# Editing an antibody Fv against protein B-129

The target is uncharacterized protein B-129 from Sulfolobus spindle-shape virus 1.

Target sequence: MTESDVDSGSKKYLSNHKGIFIHVTLEELKRYHQLTPEQKRLIRAIVKTLIHNPQLLDESSYLYRLLASKAISQFVCPLCLMPFSSSVSLKQHIRYTEHTKVCPVCKKEFTSTDSALDHVCKKHNICVS

Starting Fv, numbered sequentially along each chain: VH: QVQLQQSGPRLVRPSQTLSLTCAISGDSVSNFLSAWSWIRQSPSRGLEWLGRTFLILFQLNDYAVSVKSRITVNPDTSRNQFTLQLNSVTPEDTALYYCARESFNFAPGALDYWGQGTLVTVSS VL: QSALTQPASVSGSPGQSITISCTGTSSDVGYGYYVTWYQQHPDKAPKVLLYYVSKRASGVSSRFSGSKSGNTASLTISGLQAEDQADYHCSSINYKELIVFGGGTKLTVL

Modelled complex:
């Protein structure tokens, strides 16, 4: 994720290289700079998701769940949003656990876990790390 | 220790806006690992969650379907508080109103600290 | 009217065990692991007893336990005591991450 600065004196923009961005106020930016490095990484993950899925501004259930899970672990399943202690345990969960085949962002249904993961990665930029 | 102190009028006329305030001590409304909720309780409906706000750099809100068209919950970082506004009230909105905290580090969906409650009557 | 169904009242004698049910749907109780139980004494705000279905909040006696099967969560109170007389509420997070409550259960200790 790339941050793009616009010097307006009262607002700062966040964007990626596709030109999608979110407006922030100076007070919001000040709060960001007061966060710990770990807290900043969590905020950047949430903002990255939001930039690629702006409809989440109107229905924040995915962001709520993502925040809750990422506060526990960086290894989170893209489909069920469960946190895991390691990359290995996350990959084992994905490969060996039957779980929902519904996109957590747009609610589209799929016939397999693999097609659901492919959709979430391609359409929502939420990929298995 | 986290404490939530409620304030606001207890009598509201039908069609008016119900406005309540929840002042926070021992935590910050801008703590992005916390969300701030309003709940109401009546003998006929029991506990009813109304909505939440959480401030993760910018404001995000979730509202119960039953009130989504009429409710606004806002944080106020300068006073370390959050507010409820419920528009176009009817006598069915008469209830004991609570504010509460949810901490993501503790338990998502668990309301671990509650305000003292404010009984709001909607009557002519 | 409430999203989750609880019995309106239960009763038991001191020393007995009782169980309070909380039944929802696959869209809430059956959806995830975020079931919370609250105890509420008269004229007081609810207090968390259990979260994540079965985990006890700090300071809560091991006499309180919780479980879930399908769309039904259960609170069990063993070794019932007079001070357990209160209202008990369950809640869940539904598939839209909204909090939904049960109708509440009044426990009477005989």
């Amino acid at each position: 994720m790339t941050e793009s600065d616009v010097d307006s004196g009262s607002k700062k923009y966040l964007s990626n290289h596709k030109g999608i961005f979110i407006h922030v106020t100076l007070e919001e930016l000040k709060r960001y700079h007061q966060l710990t490095p770990e807290q900043k990484r969590l905020i950047r993950a949430i903002v990255k998701t939001l930039i690629h899925n702006p409809q989440l501004l109107d229905e924040s259930s995915y962001l709520y769940r993502l925040l809750a899970s990422k506060a526990i672990s960086q290894f989170v399943c893209p489909l069920c949003l469960m946190p895991f202690s390691s990359s290995v345990s996350l990959k084992q969960h994905i490969r060996y656990t039957e779980h929902t085949k519904v996109c957590p962002v747009c609610k589209k249904e799929f016939t397999s876990t693999d097609s659901a993961l492919d959709h979430v990665c391609k359409k929502h930029n939420i990929c298995v790390s | 220790q986290v404490q939530l102190q409620q304030s606001g009028p207890r009598l509201v006329r039908p069609s008016q806006t119900l406005s309540l305030t929840c002042a926070i001590s021992g935590d910050s409304v801008s703590n992005f690992l916390s969300a701030w909720s309003w709940i109401r309780q009546s003998p006929s409906r029991g506990l009813e969650w109304l909505g939440r706000t959480f401030l993760i750099l910018f404001q995000l809100n979730d509202y119960a379907v039953s009130v989504k068209s009429r409710i606004t919950v806002n944080p106020d970082t300068s006073r370390n508080q959050f507010t409820l506004q419920l528009n176009s009230v009817t006598p069915e909105d008469t209830a004991l109103y609570y504010c509460a905290r949810e901490s993501f580090n503790f338990a998502p969906g668990a309301l671990d600290y509650w305000g003292q409650g404010t009984l709001v009557t909607v009557s002519s | 009217q409430s999203a989750l169904t609880q019995p309106a009242s239960v009763s038991g004698s001191p020393g007995q065990s009782i169980t309070i049910s909380c039944t929802g749907t696959s869209s809430d109780v059956g959806y995830g692991y975020y079931v919370t139980w609250y105890q509420q004494h008269p004229d007081k705000a609810p207090k968390v007893l259990l979260y994540y279905v079965s985990k006890r909040a700090s300071g809560v006696s091991s006499r309180f336990s919780g479980s879930k099967s399908g769309n039904t969560a259960s609170l069990t109170i063993s070794g019932l005591q007079a001070e357990d007389q209160a209202d008990y509420h369950c809640s869940s997070i539904n598939y839209k991450e909204l909090i939904v409550f049960g109708g509440g259960t009044k426990l009477t200790v005989l």

All structures and binding outcomes described here are computed predictions rather than measurements.

## Heavy-chain CDR-H1 and CDR-H2, and light-chain CDR-L3

The first mutant carries heavy-chain F58L, replacing a CDR-H2 ring that rests on target Leu50. What this edit produces is weaker predicted binding than in the parent, the best design so far. The leucine has no reliable modelled position, but it may give up the ring's contact without offering anything in exchange.

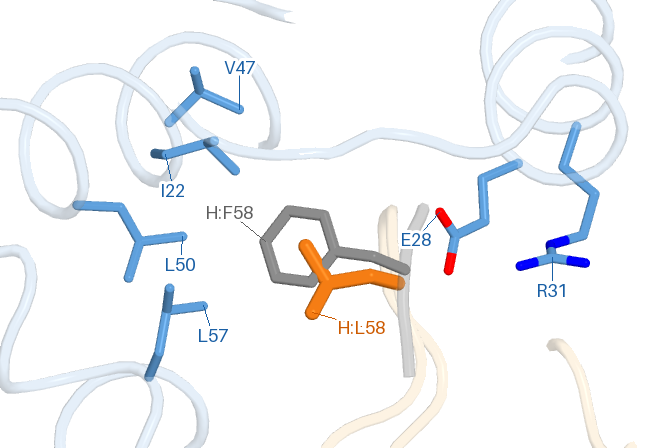
Heavy-chain F58L is shown with the old side chain in gray, the new one in orange, and target residues including Ile22, Leu50 and Leu57 in blue. Only one of the repeated predictions is pictured each time, with dashes for its possible hydrogen bonds; a bond that most other predictions lack is treated as absent in the text.

Heavy-chain S30E puts an acid in place of a CDR-H1 serine that grazes target Arg31. Introducing it is expected to lower binding. The mutant's pose is uncertain, so contacts cannot explain the loss, although a nearby opposite charge is evidently no guarantee of a gain.

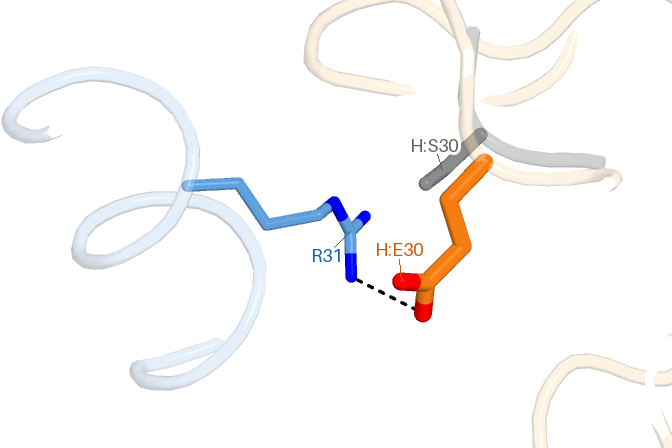
Heavy-chain S30E is shown beside target Arg31.

Light-chain E97D shortens a CDR-L3 glutamate that lies against target Ser61, Tyr64 and Arg65 and forms a salt bridge with the arginine. The takeaway is that predicted binding holds steady, and the parent stays. Aspartate keeps the same partners and the salt bridge, which suggests that the acid's exact length matters little.

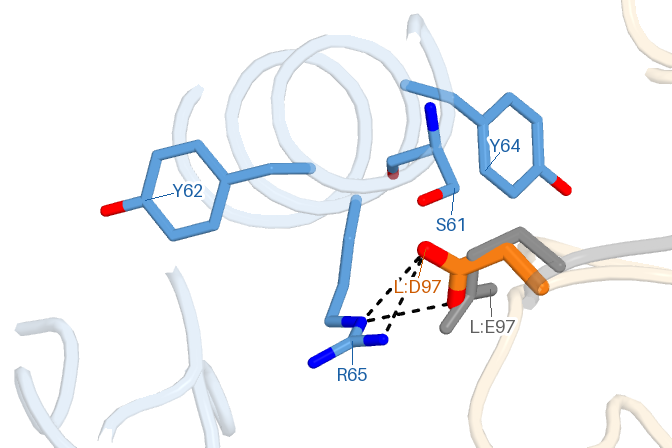
Light-chain E97D is shown with target Ser61, Tyr64 and Arg65.

Heavy-chain F58I exchanges the ring on target Leu50 for a branched aliphatic side chain. Modelled binding after this edit is worse than that of the parent. Like leucine, isoleucine cannot be placed with confidence, and together they suggest that hydrophobicity is insufficient here without the ring's reach or shape.

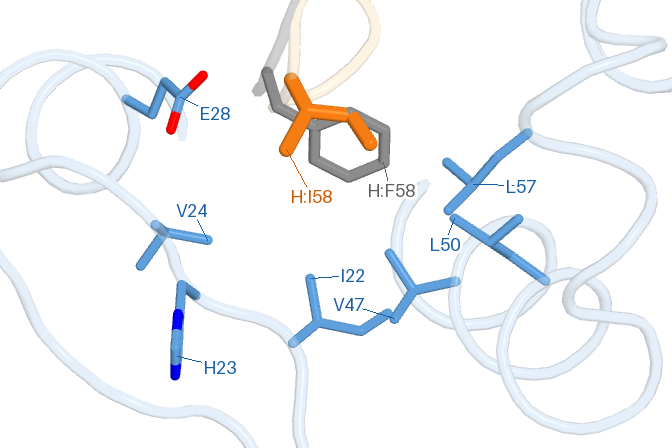
Heavy-chain F58I is shown among target Ile22, Val47, Leu50 and Leu57.

Heavy-chain L60F enlarges a CDR-H2 leucine that touches target Ser60 and Leu63. By prediction, the edit probably impairs binding. No dependable pose emerges, though a rigid ring may be too bulky for this spot on the target helix.

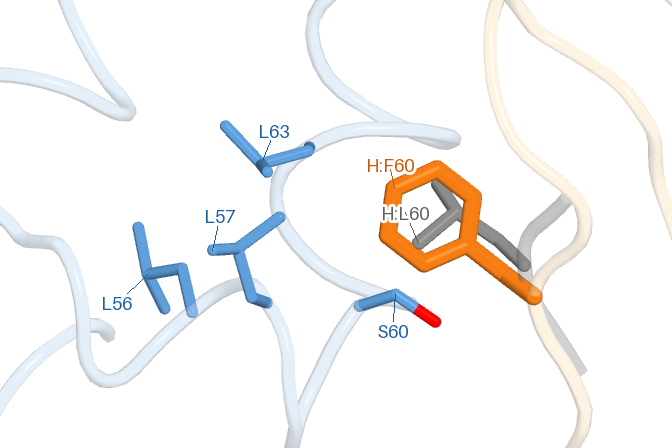
Heavy-chain L60F is shown with target Leu56, Leu57, Ser60 and Leu63.

Light-chain E97G removes the side chain that contacts target Ser61 and Tyr64 and pairs with target Arg65. What it produces is tighter predicted binding, and this mutant becomes the parent. Glycine only brushes those residues, but light-chain Tyr34 gains a hydrogen bond to target Ser69, and light-chain Lys96 gains a backbone hydrogen bond to target Ser61. Extra room or backbone freedom may let the light chain settle in a way that outweighs the salt bridge.

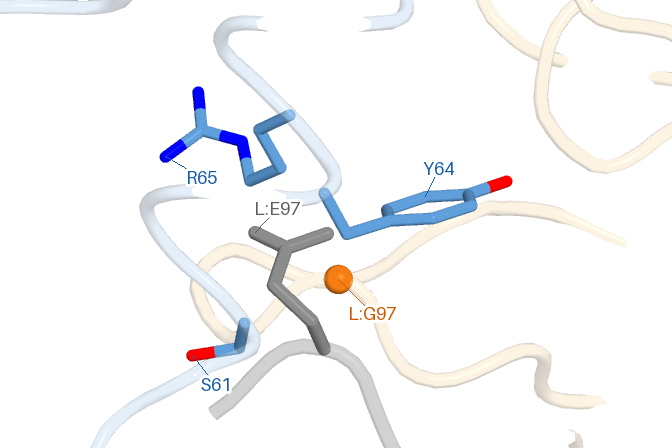
Light-chain E97G is shown with target Ser61, Tyr64 and Arg65.

## Light-chain CDR-L1 near target Arg65

Light-chain Y31L replaces a tyrosine that leans on target Arg65 and hydrogen bonds to it. Introducing leucine is predicted to lower binding slightly. The pose shifts and the leucine meets target Met82 instead, a nonpolar contact that may not fully repay the lost hydrogen bond.

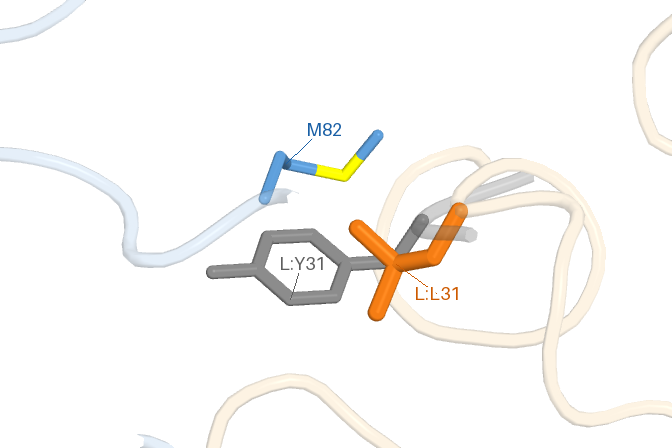
Light-chain Y31L is shown near target Met82, with the parent overlaid on the new pose.

## Nonpolar residues of the heavy-chain loops

Heavy-chain L57T places a smaller, more polar residue where CDR-H2 meets target Tyr32 and Ile43. The upshot is that computed binding stays about level, and the edit is not kept. In a shifted pose, threonine touches target Val24 while heavy-chain Leu33 picks up target Ile43, so neighboring residues appear to compensate.

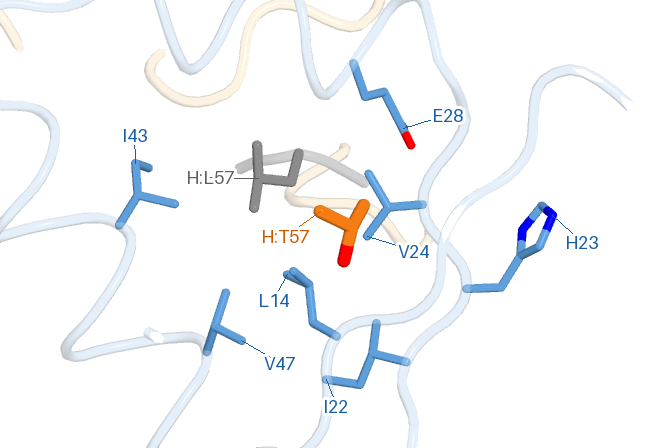
Heavy-chain L57T is shown among target Val24, Glu28, Ile43 and Val47.

Heavy-chain F32Y adds a hydroxyl to the CDR-H1 ring lying against target Arg31, Tyr32, Leu35 and Ile43. Predicted binding is on par with that of the parent, which is retained. The tyrosine keeps most of this packing and hydrogen bonds to the backbone of target Glu28. The gain may be offset as heavy-chain Ile56 and Leu57 lose touch with target Ile43.

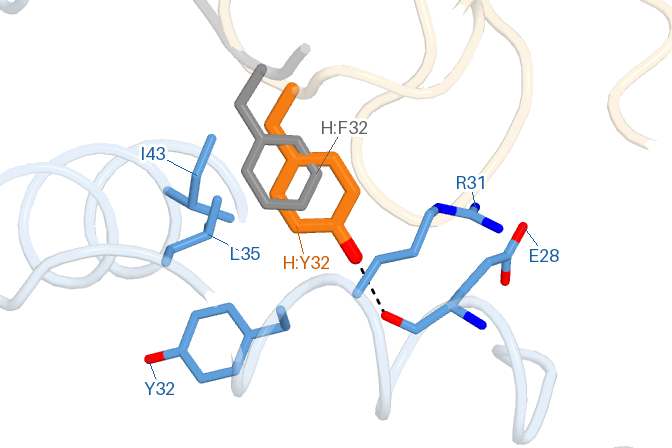
Heavy-chain F32Y is shown with target Glu28, Arg31, Tyr32, Leu35 and Ile43.

Heavy-chain F54D substitutes a small acid for the CDR-H2 ring that sits against target Tyr64. The edit is predicted to impair binding severely. The new pose is unreliable, but the likely cost is the loss of aromatic packing, compounded by a charge that is expensive to strip of water.

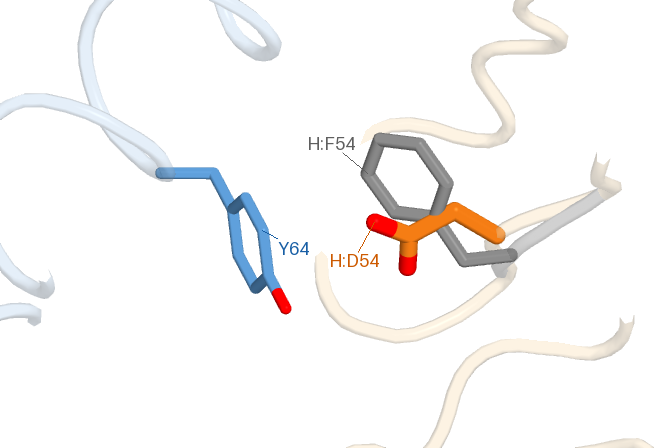
Heavy-chain F54D is shown beside target Tyr64, with the parent overlaid on the new pose.

Heavy-chain F58R replaces the ring, now nestled among target Ile22, Leu50 and Leu57, with a long basic side chain. What it produces is essentially unaltered predicted binding, and phenylalanine stays. Arginine forms a salt bridge with target Glu28 and a hydrogen bond to the backbone of target His23. These polar contacts plausibly supply compensation that leucine and isoleucine, tried in the earlier parent, cannot.

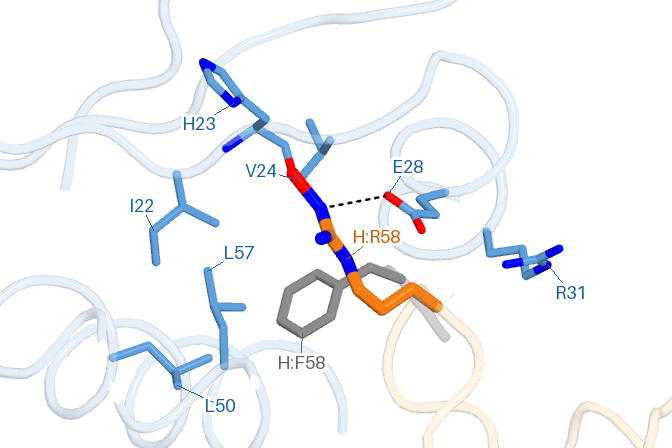
Heavy-chain F58R is shown with target Ile22, His23, Glu28, Leu50 and Leu57.

## Light-chain CDR-L3 and CDR-L1

Light-chain Y95W enlarges a CDR-L3 residue whose contact is a backbone hydrogen bond to target Arg65. Introducing tryptophan is expected to raise binding, and the edit joins E97G in the parent. The backbone bond persists, while heavy-chain Phe58 reaches target Tyr13 and heavy-chain Asn105 hydrogen bonds to target Gln39. The new ring gains no target contact, so any benefit is probably indirect.

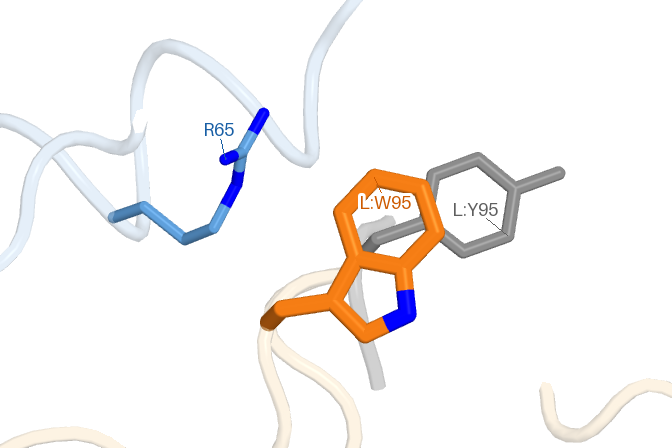
Light-chain Y95W is shown with target Arg65.

Light-chain G97Q restores a side chain where glycine only skims target Tyr64 and Arg65. The takeaway is that modelled binding deteriorates. Glutamine contacts target Ser61, Arg65 and Leu81, but the pose moves and heavy-chain Ser30 loses a hydrogen bond to target Arg31. Alongside the results for both acids, this suggests that a side chain here costs more in overall fit than it earns locally.

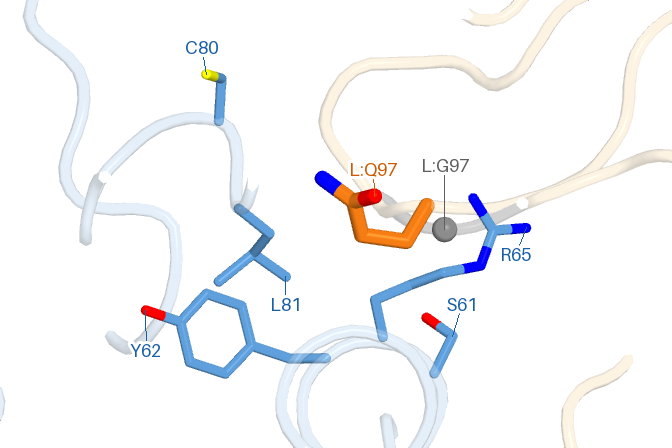
Light-chain G97Q is shown with target Ser61, Arg65 and Leu81, with the parent overlaid on the new pose.

Light-chain Y31T shortens the tyrosine, which in this parent touches target Met82 and hydrogen bonds to the backbone of target Cys80. Computed binding after the edit is worse than that of the parent. Threonine keeps the methionine contact but loses the bond. As with leucine, the missing feature seems to be a hydroxyl held far enough out to reach the target.

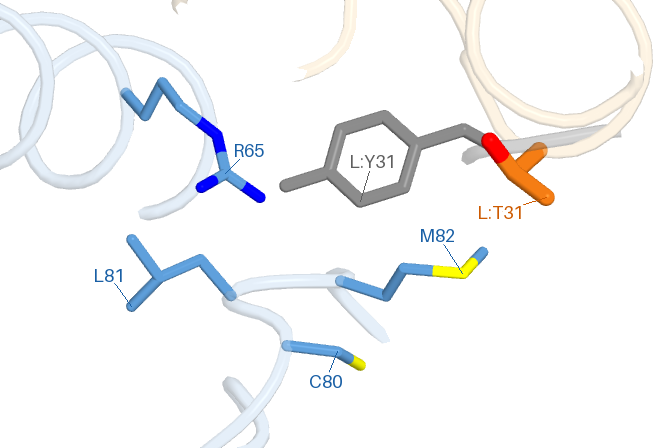
Light-chain Y31T is shown with target Arg65, Cys80 and Met82.

Light-chain Y34M replaces a CDR-L1 tyrosine that rests on target Ala68 and Ile72 and hydrogen bonds to target Ser69. By prediction, the edit probably improves binding, and it is carried forward. Methionine retains only the alanine contact, while heavy-chain Phe54 gains target Leu67. A flexible side chain may seat more easily against this helix, although the contacts alone do not explain the gain.

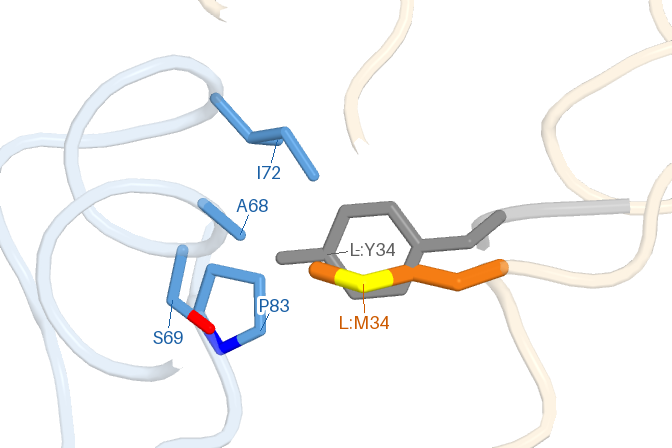
Light-chain Y34M is shown with target Ala68, Ser69 and Ile72.

Light-chain K96A trims a CDR-L3 lysine that has only glancing contact with target Ser61 and Arg65. What it produces is much the same predicted binding, so lysine remains. Alanine is equally peripheral, implying that the long charged side chain contributes little.

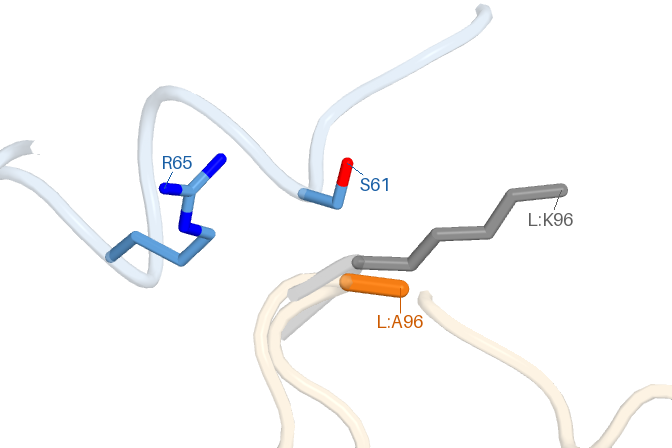
Light-chain K96A is shown near target Ser61 and Arg65.

Light-chain W95Y returns tyrosine to the position that makes a backbone hydrogen bond to target Arg65. Introducing it is expected to leave binding intact, and the parent keeps tryptophan. The bond again survives. The earlier advantage of tryptophan may depend on its surroundings, which now include light-chain Met34.

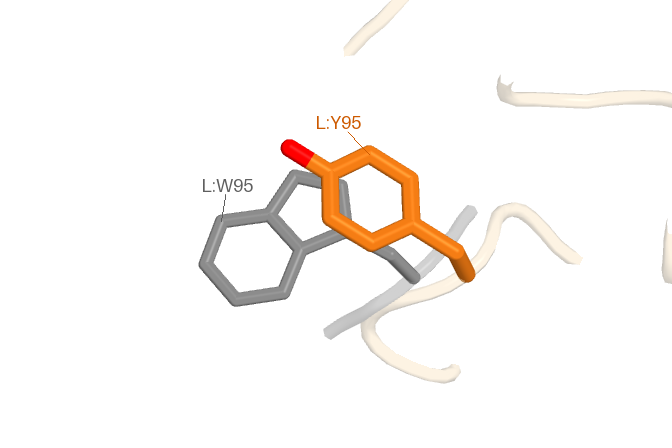
Light-chain W95Y is shown with no target residue close enough to be drawn.

## Heavy-chain CDR-H3

Heavy-chain P108E puts an acid in place of the proline that sits on target Ala68. The upshot is that predicted binding deteriorates sharply. Glutamate keeps that contact and forms a salt bridge with target Arg65, but the pose shifts and heavy-chain Ser28, Ser30 and Phe32 lose contacts with target Arg31. The compact, rigid proline probably supports a loop shape on which the wider interface depends.

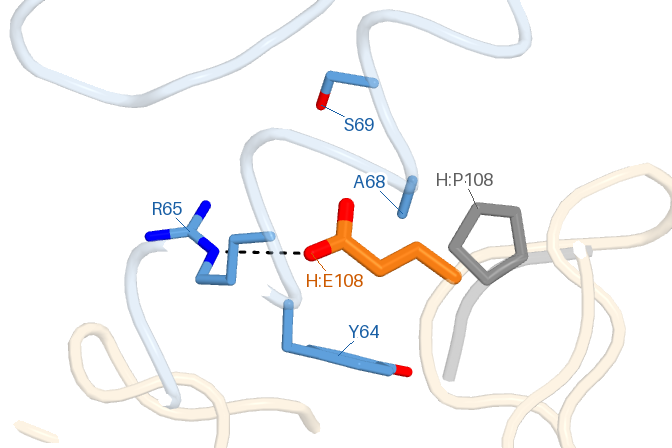
Heavy-chain P108E is shown with target Tyr64, Arg65 and Ala68, with the parent overlaid on the new pose.

## The whole interface

The best design carries light-chain Y34M, Y95W and E97G on an unchanged heavy chain. Its predicted binding is far better than that of the starting Fv, and its interface is modelled with moderate confidence.

Final sequence: VH: QVQLQQSGPRLVRPSQTLSLTCAISGDSVSNFLSAWSWIRQSPSRGLEWLGRTFLILFQLNDYAVSVKSRITVNPDTSRNQFTLQLNSVTPEDTALYYCARESFNFAPGALDYWGQGTLVTVSS VL: QSALTQPASVSGSPGQSITISCTGTSSDVGYGYMVTWYQQHPDKAPKVLLYYVSKRASGVSSRFSGSKSGNTASLTISGLQAEDQADYHCSSINWKGLIVFGGGTKLTVL

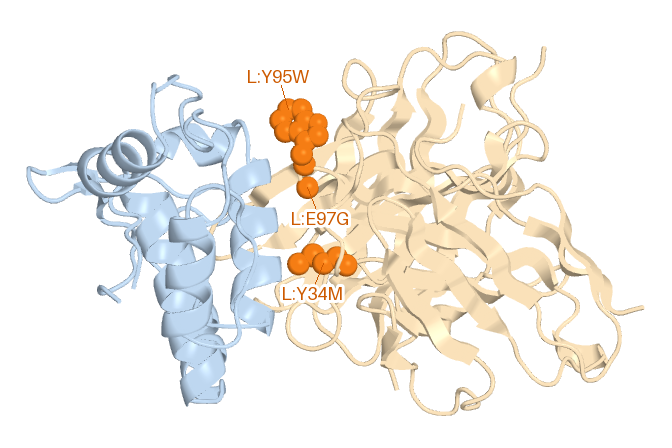
The final complex is shown with the target in pale blue, the binder in pale orange, and the side chains that differ from the start as orange spheres.

The predictions favor a binder that surrounds target Tyr64 and Leu67 with aromatic rings, supplied by heavy-chain Phe54 and Phe104, and keeps heavy-chain Pro108 on target Ala68. Heavy-chain Arg52 and Glu102 add hydrogen bonds to target Tyr64, although they, like Phe104, are untested. Along the adjoining nonpolar surface, heavy-chain position 60 prefers leucine to phenylalanine, and position 58 wants phenylalanine or an arginine that reaches polar partners. Heavy-chain position 32 accepts either phenylalanine or tyrosine, and position 57 either leucine or threonine.

On the light chain, the predictions favor glycine at position 97, methionine at 34 and a hydrogen-bonding tyrosine at 31. With these in place, position 95 takes tyrosine or tryptophan, and position 96 takes lysine or alanine. The edits to avoid are acids at heavy-chain positions 54 and 108 above all, followed by glutamate at heavy-chain 30, shorter aliphatic residues at heavy-chain 58 and glutamine at light-chain 97. Against this target, predicted binding appears to depend more on how the loops fit together than on a salt bridge to target Arg65.